A tyrosine in a loop, flanked by a lysine and a glycine, was the landmark of this site on a YdhG-like domain-containing protein from a Candidatus Lokiarchaeota archaeon. The binder set against it was a 94-residue miniprotein. All structures were computed, and the effect of each edit was inferred from the modelled interface rather than measured.

Target sequence: MSKEVEKYLKKLSSPQKELSERLRFIIKSEFPEIEEKMKYGVPYYDNLFYIVGLKTSVNLGFSIKDLTPDEIALFQGTGKTTRHLKYEKVEDINEEKVRSLLHLVYNKSQLPKSD

Starting binder: NEDEYFLDKFEKEVLSKLLKDISKKELEELLAAAVFYYFYSQGNDIDEEEMDEILKQVRGFSNKQIKKAIRKVMKKAENGLTFKDALKIIKEVR

Modelled complex:
């Protein structure tokens, strides 16, 4: 467990702190062996997911490099290598949807890149 | 204004306090995070290739260079910061 990630989370105001803690819990419970570190100034998970506390919201970030256009459309944003789901309230987190999308991205990342 | 308050507070709290307790690698990540913070606060998604290029360009910077780069990036961000702007600033500080 990264002490730097915990330091990041402690500095967040409500509701971003609770949002981020909930999303972190979902990620780590779904992938108990996932590598958690600070990267680009935010919590990152196996270079596939990230959590960003914003002024009034939290973004859960996802790598889209291995996804098809139809799969990318399940996410918000316009990024070239990552997209996100934005949350403003803890009750807006659909845990089943989050876990499903985490697995989509993770499973795609495990496929051979040469094909 | 809110942007000026954040820049001043960020400089005082982040640069002065963290420089005593962080490694050079962590400080380079902090510069990248400062650039990302301004991109992301405008609703942008992380562009990993751009962020990795920034980290590559700042590798080996002294603490003084990193502080100068962060201040310039934050100042430029008042008028909209692009990736090319960030790279230009980093190269000027090198």
């Amino acid at each position: 467990m990264s002490k730097e990630v915990e330091k990041y989370l402690k500095k967040l105001s409500s509701p971003q702190k609770e949002l981020s803690e909930r999303l972190r819990f979902i990620i780590k419970s779904e992938f108990p062996e996932i590598e958690e570190k600070m990267k680009y100034g935010v919590p990152y998970y196996d270079n596939l997911f990230y959590i960003v506390g914003l002024k009034t919201s939290v973004n859960l970030g996802f790598s889209i490099k291995d996804l098809t256009p139809d799969e990318i459309a399940l996410f918000q944003g316009t990024g070239k290598t990552t997209r996100h789901l934005k949350y403003e309230k803890v009750e807006d987190i659909n845990e089943e949807k989050v876990r499903s999308l985490l697995h989509l991205v993770y499973n795609k990342s495990q496929l051979p890149k040469s094909d | 204004n809110e942007d000026e308050y954040f820049l001043d507070k960020f400089e005082k709290e982040v640069l002065s306090k963290l420089l005593k307790d962080i490694s050079k690698k962590e400080l380079e990540e902090l510069l990248a995070a400062a650039v990302f913070y301004y991109f992301y606060s405008q609703g942008n998604d992380i562009d990993e290739e751009e962020m990795d290029e920034i980290l590559k360009q700042v590798r080996g910077f002294s603490n003084k260079q990193i502080k100068k780069a962060i201040r310039k990036v934050m100042k430029k961000a008042e008028n909209g910061l692009t990736f090319k702007d960030a790279l230009k600033i980093i190269k000027e500080v090198r």

That tyrosine, target Y40, met the binder's second and third helices, while the loop between those helices lay along target residues T78 to H84. Each step was compared with the parent sequence, the best design up to that point.

## Step 1: D8N and E48Q

Binder D8, in a loop, had no steady target contact. E48, in helix 3, lay against target Y40 and T82 and hydrogen-bonded to Y44 and T81. With both acids turned into amides, computed binding went up, and the variant became the parent sequence. Q48 kept only the T82 contact, while binder F36 settled against target Y40, Y44 and Y50. That aromatic packing may have helped, though neither edit could be credited alone.

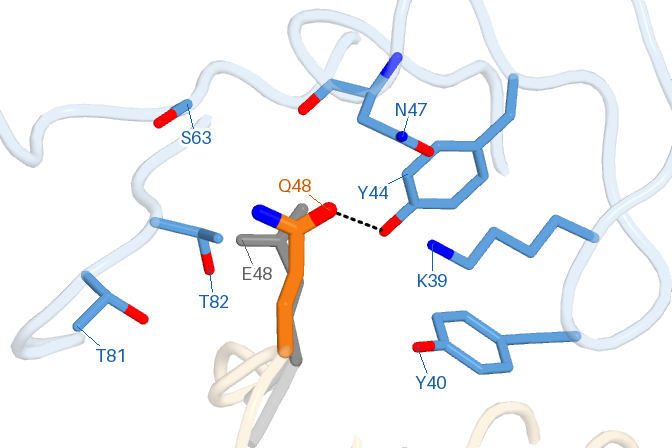
E48Q near target Y40, Y44, T81 and T82, with the old side chain gray, the new one orange and target residues blue. The close-ups each come from a single predicted structure, whose polar contacts are dashed; the text follows the consensus of the predictions, so the two can differ.

## Step 2: A33T and D45Q

A33, in helix 2, grazed target Y40 and G41. The loop residue D45 hydrogen-bonded to the backbone of target T78 and G79 and to H84. Predicted binding was greatly reduced, and the edits were dropped. The model found no reliable placement for the binder. A longer, neutral glutamine may have fitted the aspartate's niche poorly, or threonine may have crowded the helix.

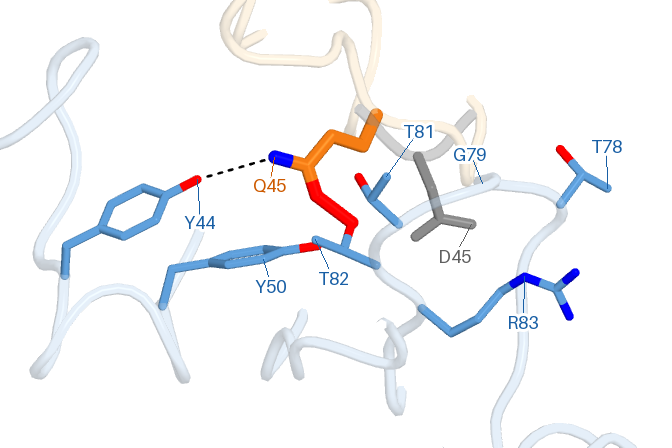
D45Q with target T78, G79, T82 and R83.

## Step 3: E13K and I46K

E13, in helix 1, formed a salt bridge with target K11, and the backbone of I46 bonded to target T82. The two lysines were predicted to impair binding severely and were discarded. No convincing complex emerged, plausibly because positive charge had been added opposite a lysine-rich surface.

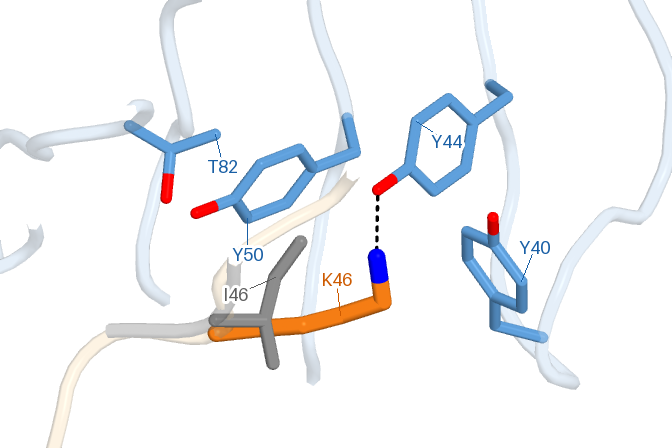
I46K among target Y40, Y44, Y50 and T82.

## Step 4: M51E and D52S

Both helix 3 residues engaged target Y40, M51 by packing and D52 by a hydrogen bond. By the model, this variant was far less likely to bind, so the parent sequence stood. Its position on the target was uncertain. Exchanging a nonpolar side chain for an acid and shortening its neighbor may have left the tyrosine unsupported.

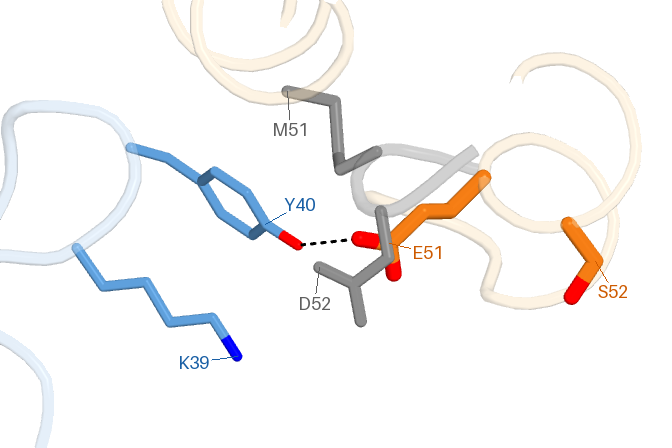
M51E and D52S beside target K39 and Y40.

## Step 5: A33P and D52E

A33 brushed target Y40 and G41, and D52 bonded to Y40. Computed binding went down sharply, and the pair was rejected. E52 retained the hydrogen bond, but the binder lost its contacts from K9 and E13 to target K11. Proline, which cannot donate a helical hydrogen bond, was the likelier cause.

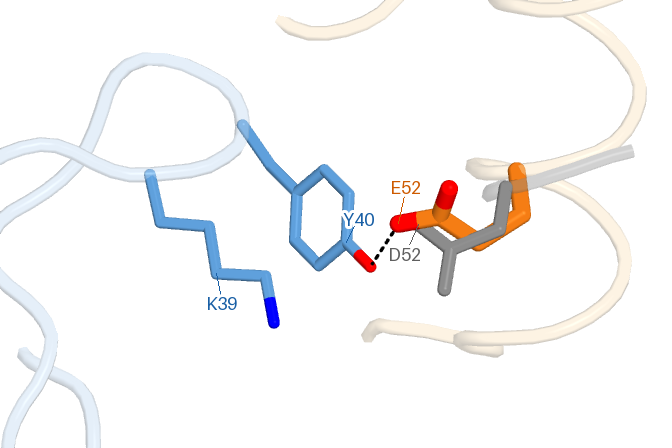
D52E beside target K39 and Y40.

## Step 6: E13D and D45A

E13 paired with target K11, while D45 bonded to target T78, G79 and H84. Shortening both was predicted to diminish binding greatly, and neither edit was kept. The binder shifted, D13 lost the salt bridge, and A45 only skimmed the target loop. Two separate polar attachments had gone at once, which probably explained the drop.

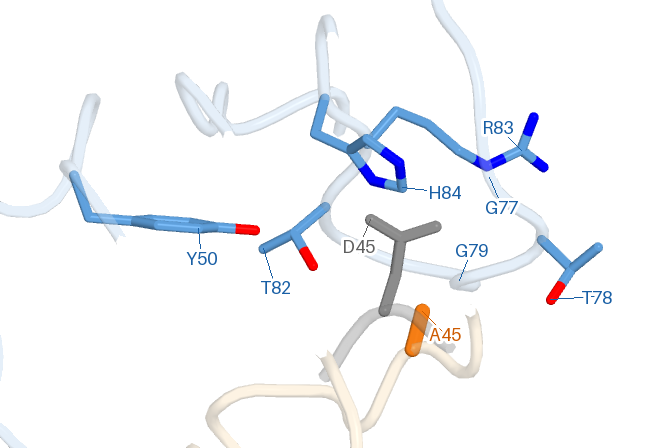
D45A with target T78, G79, T82 and H84.

## Step 7: Y5F

Y5, in the binder's opening loop, made no lasting target contact. Predicted binding was reduced when its hydroxyl was removed, so tyrosine stayed. F5 lightly touched target K55, and the contacts offered no explanation.

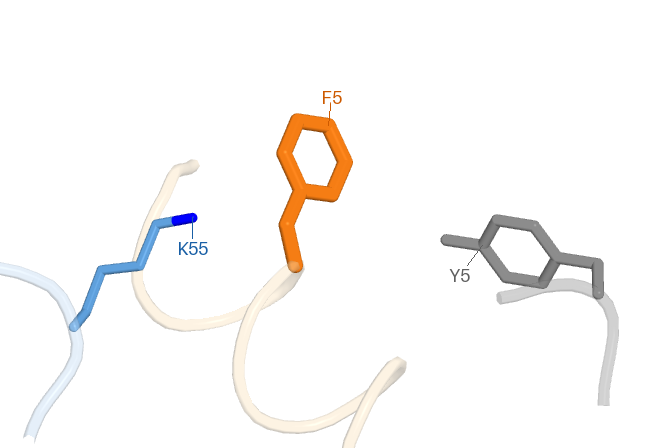
Y5F near target K55, with the old binder laid onto the new pose.

## Step 8: Y40N

The binder's own Y40, in helix 2, hydrogen-bonded to target Y50 and rested on Y50 and V52. Asparagine was predicted to boost binding greatly and entered the parent sequence. N40 still met V52 and now hydrogen-bonded to target N59. Binder Y37 reached target L54, N44 bonded to T78, and D47 bonded to the K80 backbone. The smaller side chain apparently let the helix and the following loop seat more closely.

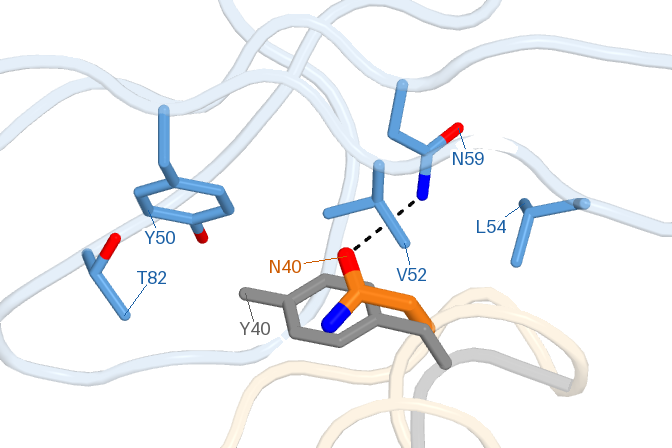
Binder Y40N against target Y50, V52, L54 and N59.

## Step 9: G43V and D45M

In the binder loop, G43 lay lightly against target G77, T78 and H84, and D45 held its bonds to T78, G79 and H84. Computed binding fell steeply, and the edits were abandoned. V43 gained nothing, and M45 packed against target Y50 and H84 without the aspartate's bonds. Nonpolar contact seemed a poor substitute, though valine may also have strained the loop.

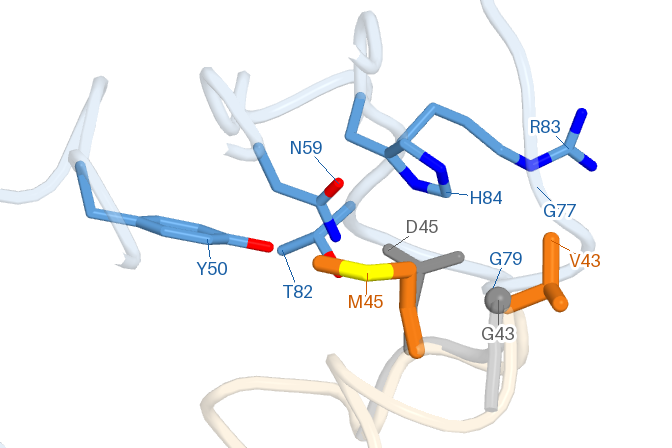
D45M and G43V near target Y50, G77, G79 and H84.

## Step 10: I46V

I46 now made only glancing contact with target T82. The valine variant was much less likely to bind, by the model, and was set aside. V46 touched T82 just as lightly, but binder N44 and D47 lost their bonds to target T78 and K80. Isoleucine may therefore have helped to shape the binder loop.

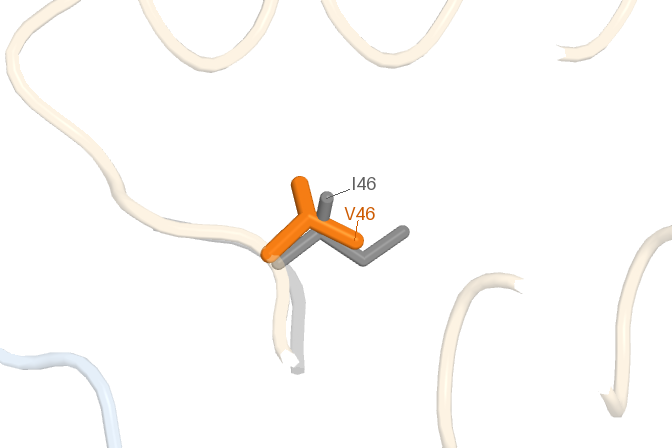
I46V, with no target residue close enough to be drawn.

## Step 11: F36L and G43L

F36, in helix 2, packed against target Y40, V42, Y44, Y50 and V52, and G43 skirted G77, T78 and H84. Predicted binding was much reduced, leaving the parent sequence in place. The binder moved, L36 only grazed target Y40 and V42, and N40 lost target V52 and N59. Bulk in place of the loop glycine could have displaced the helix, but the two effects were not separable.

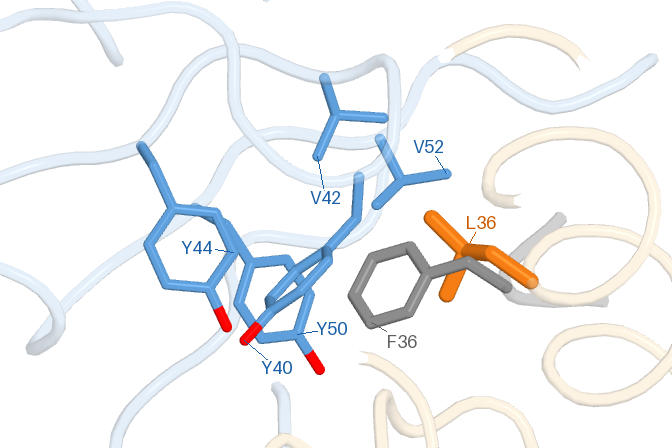
F36L among target Y40, V42, Y44, Y50 and V52.

## Step 12: F6D and F36L

F6, in the opening loop, had no steady partner on the target, while F36 occupied the patch of tyrosines and valines. Predicted binding was improved, and both edits were carried forward. L36 packed against target V42 and Y50, binder K9 bonded to target S13, and E29 bonded to the backbone of target Y40. D6 stayed out of contact, though its charge may have suited the basic target. Leucine was evidently acceptable at 36 in this setting, which cast suspicion on G43L in the previous step.

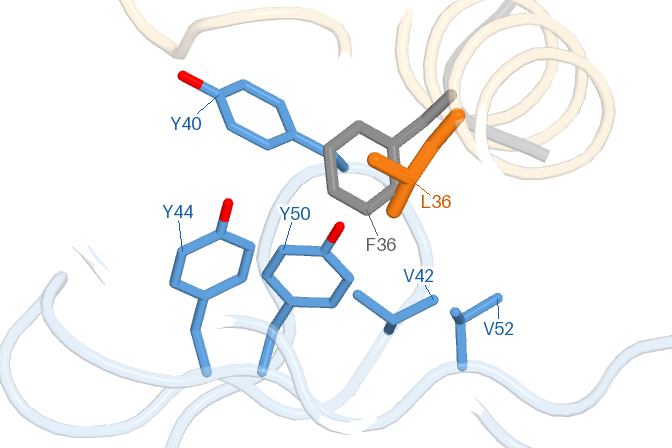
F36L with target Y40, V42, Y44, Y50 and V52.

## Step 13: D45T

D45 bonded to the backbone of target T78 and G79 and to H84, and lay against T82 and R83. This single edit was predicted to impair binding severely and was not retained. T45 kept the H84 bond and packed against Y50 and T82, but lost T78 and G79. The result suggested that a short carboxylate, well suited to accepting bonds from backbone amides, was what this loop required.

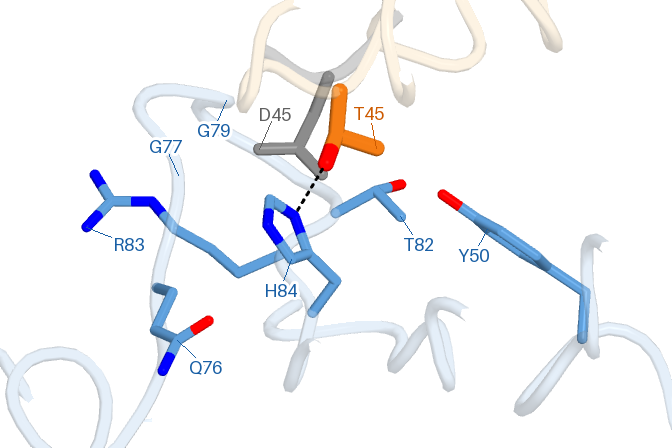
D45T near target Y50, G79, T82 and H84.

## Step 14: K9N and E29V

K9, in helix 1, bonded to target S13 and the K11 backbone. E29, in helix 2, bonded to the backbone of target Y40 and G41. Computed binding dropped a long way, and the variant was discarded. The model could not place it with confidence. Valine has no side-chain group for such bonds, and asparagine may have been too short to replace lysine.

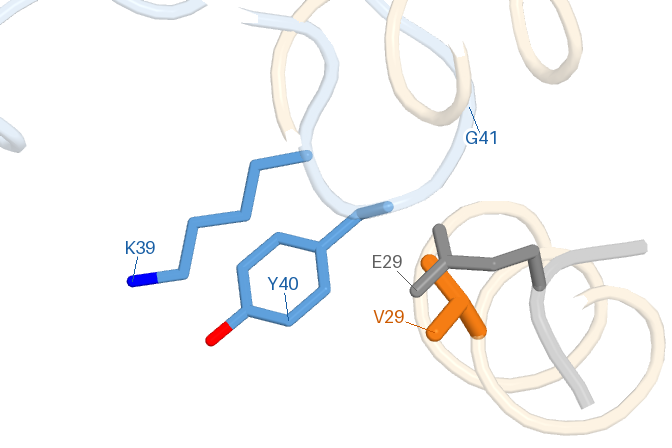
E29V near target K39, Y40 and G41, with the variant laid onto the earlier design's pose.

## Step 15: K9W and I46Y

K9 held its bonds to target K11 and S13, and I46 just reached T82. The aromatic pair was predicted to diminish binding, so the parent sequence remained. W9 packed against target Y8 and L12, and Y46 against Y40, Y50 and T82 with a bond to Y44. The added packing apparently failed to repay the loss of K9's bonds and of the bond from E29 to target G41.

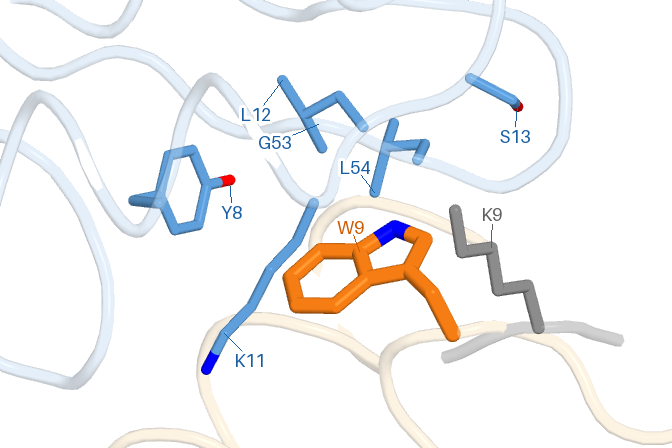
K9W near target Y8, K11, L12 and S13.

## Step 16: D45L and D52E

D45 gripped target T78, G79 and H84, and D52 bonded to target Y40. The model rated this variant far less likely to bind, and it was dropped. No dependable arrangement was found. Since E52 had kept its bond in step 5, the nonpolar leucine at 45 was the stronger suspect.

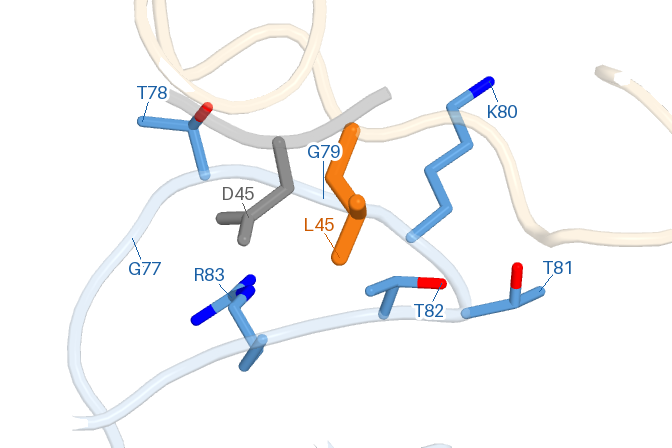
D45L along target T78 to R83, with the variant laid onto the earlier design's pose.

## Step 17: E29Q and D47E

E29 bonded to the backbone of target Y40 and G41, and the loop residue D47 to that of K80, T81 and T82. Predicted binding was essentially unchanged, and the parent sequence was kept. Q29 retained the Y40 bond and E47 all three backbone partners, so these conservative edits seemed to preserve what mattered.

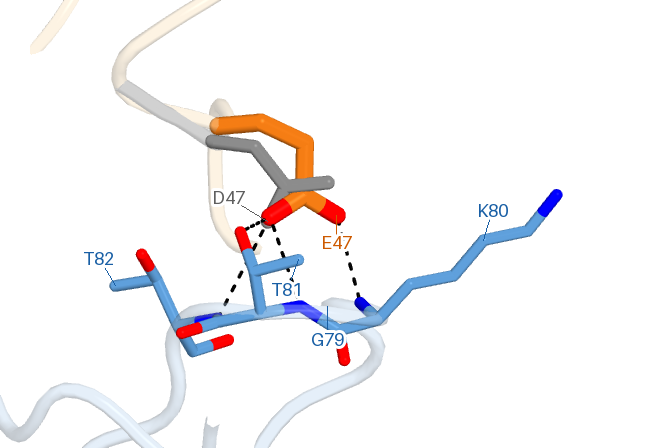
D47E against target G79, K80, T81 and T82.

## What the predictions favored

The best design came from step 12 and carried F6D, D8N, F36L, Y40N and E48Q. Its modelled interface was confident, and its predicted binding was far better than that of the starting binder.

Final binder: NEDEYDLNKFEKEVLSKLLKDISKKELEELLAAAVLYYFNSQGNDIDQEEMDEILKQVRGFSNKQIKKAIRKVMKKAENGLTFKDALKIIKEVR

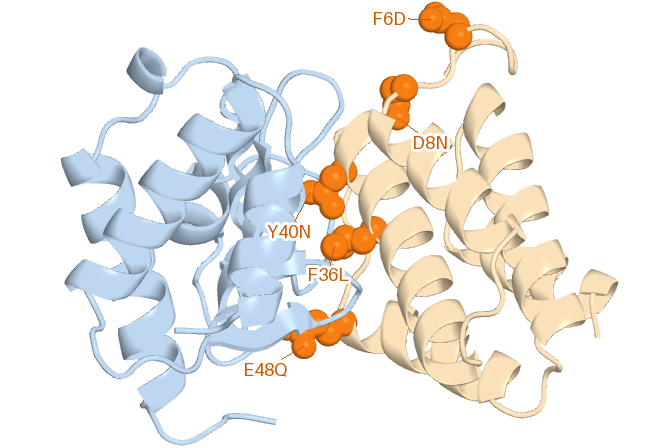
The final complex, with the target pale blue, the binder pale orange and side chains that differ from the start as orange spheres.

The predictions most clearly favored aspartate at binder position 45, facing target T78, G79 and H84, and a small amide at 40, near target Y50, V52 and N59. Around these they favored glycine at 43, isoleucine at 46 and an acid at 47 for the backbone of target K80 to T82.

With less certainty, because the edits came in pairs, they favored a nonpolar residue at 36 against target V42 and Y50. They also favored surrounding target Y40 with a hydrogen-bond acceptor at 29, methionine at 51 and aspartate at 52, and meeting target K11 and S13 with K9 and E13.

The changes to avoid, by the model, were replacing D45, adding bulk at 43, putting proline in helix 2, adding lysines at 13 and 46 opposite this basic surface, and trading established hydrogen bonds for extra packing.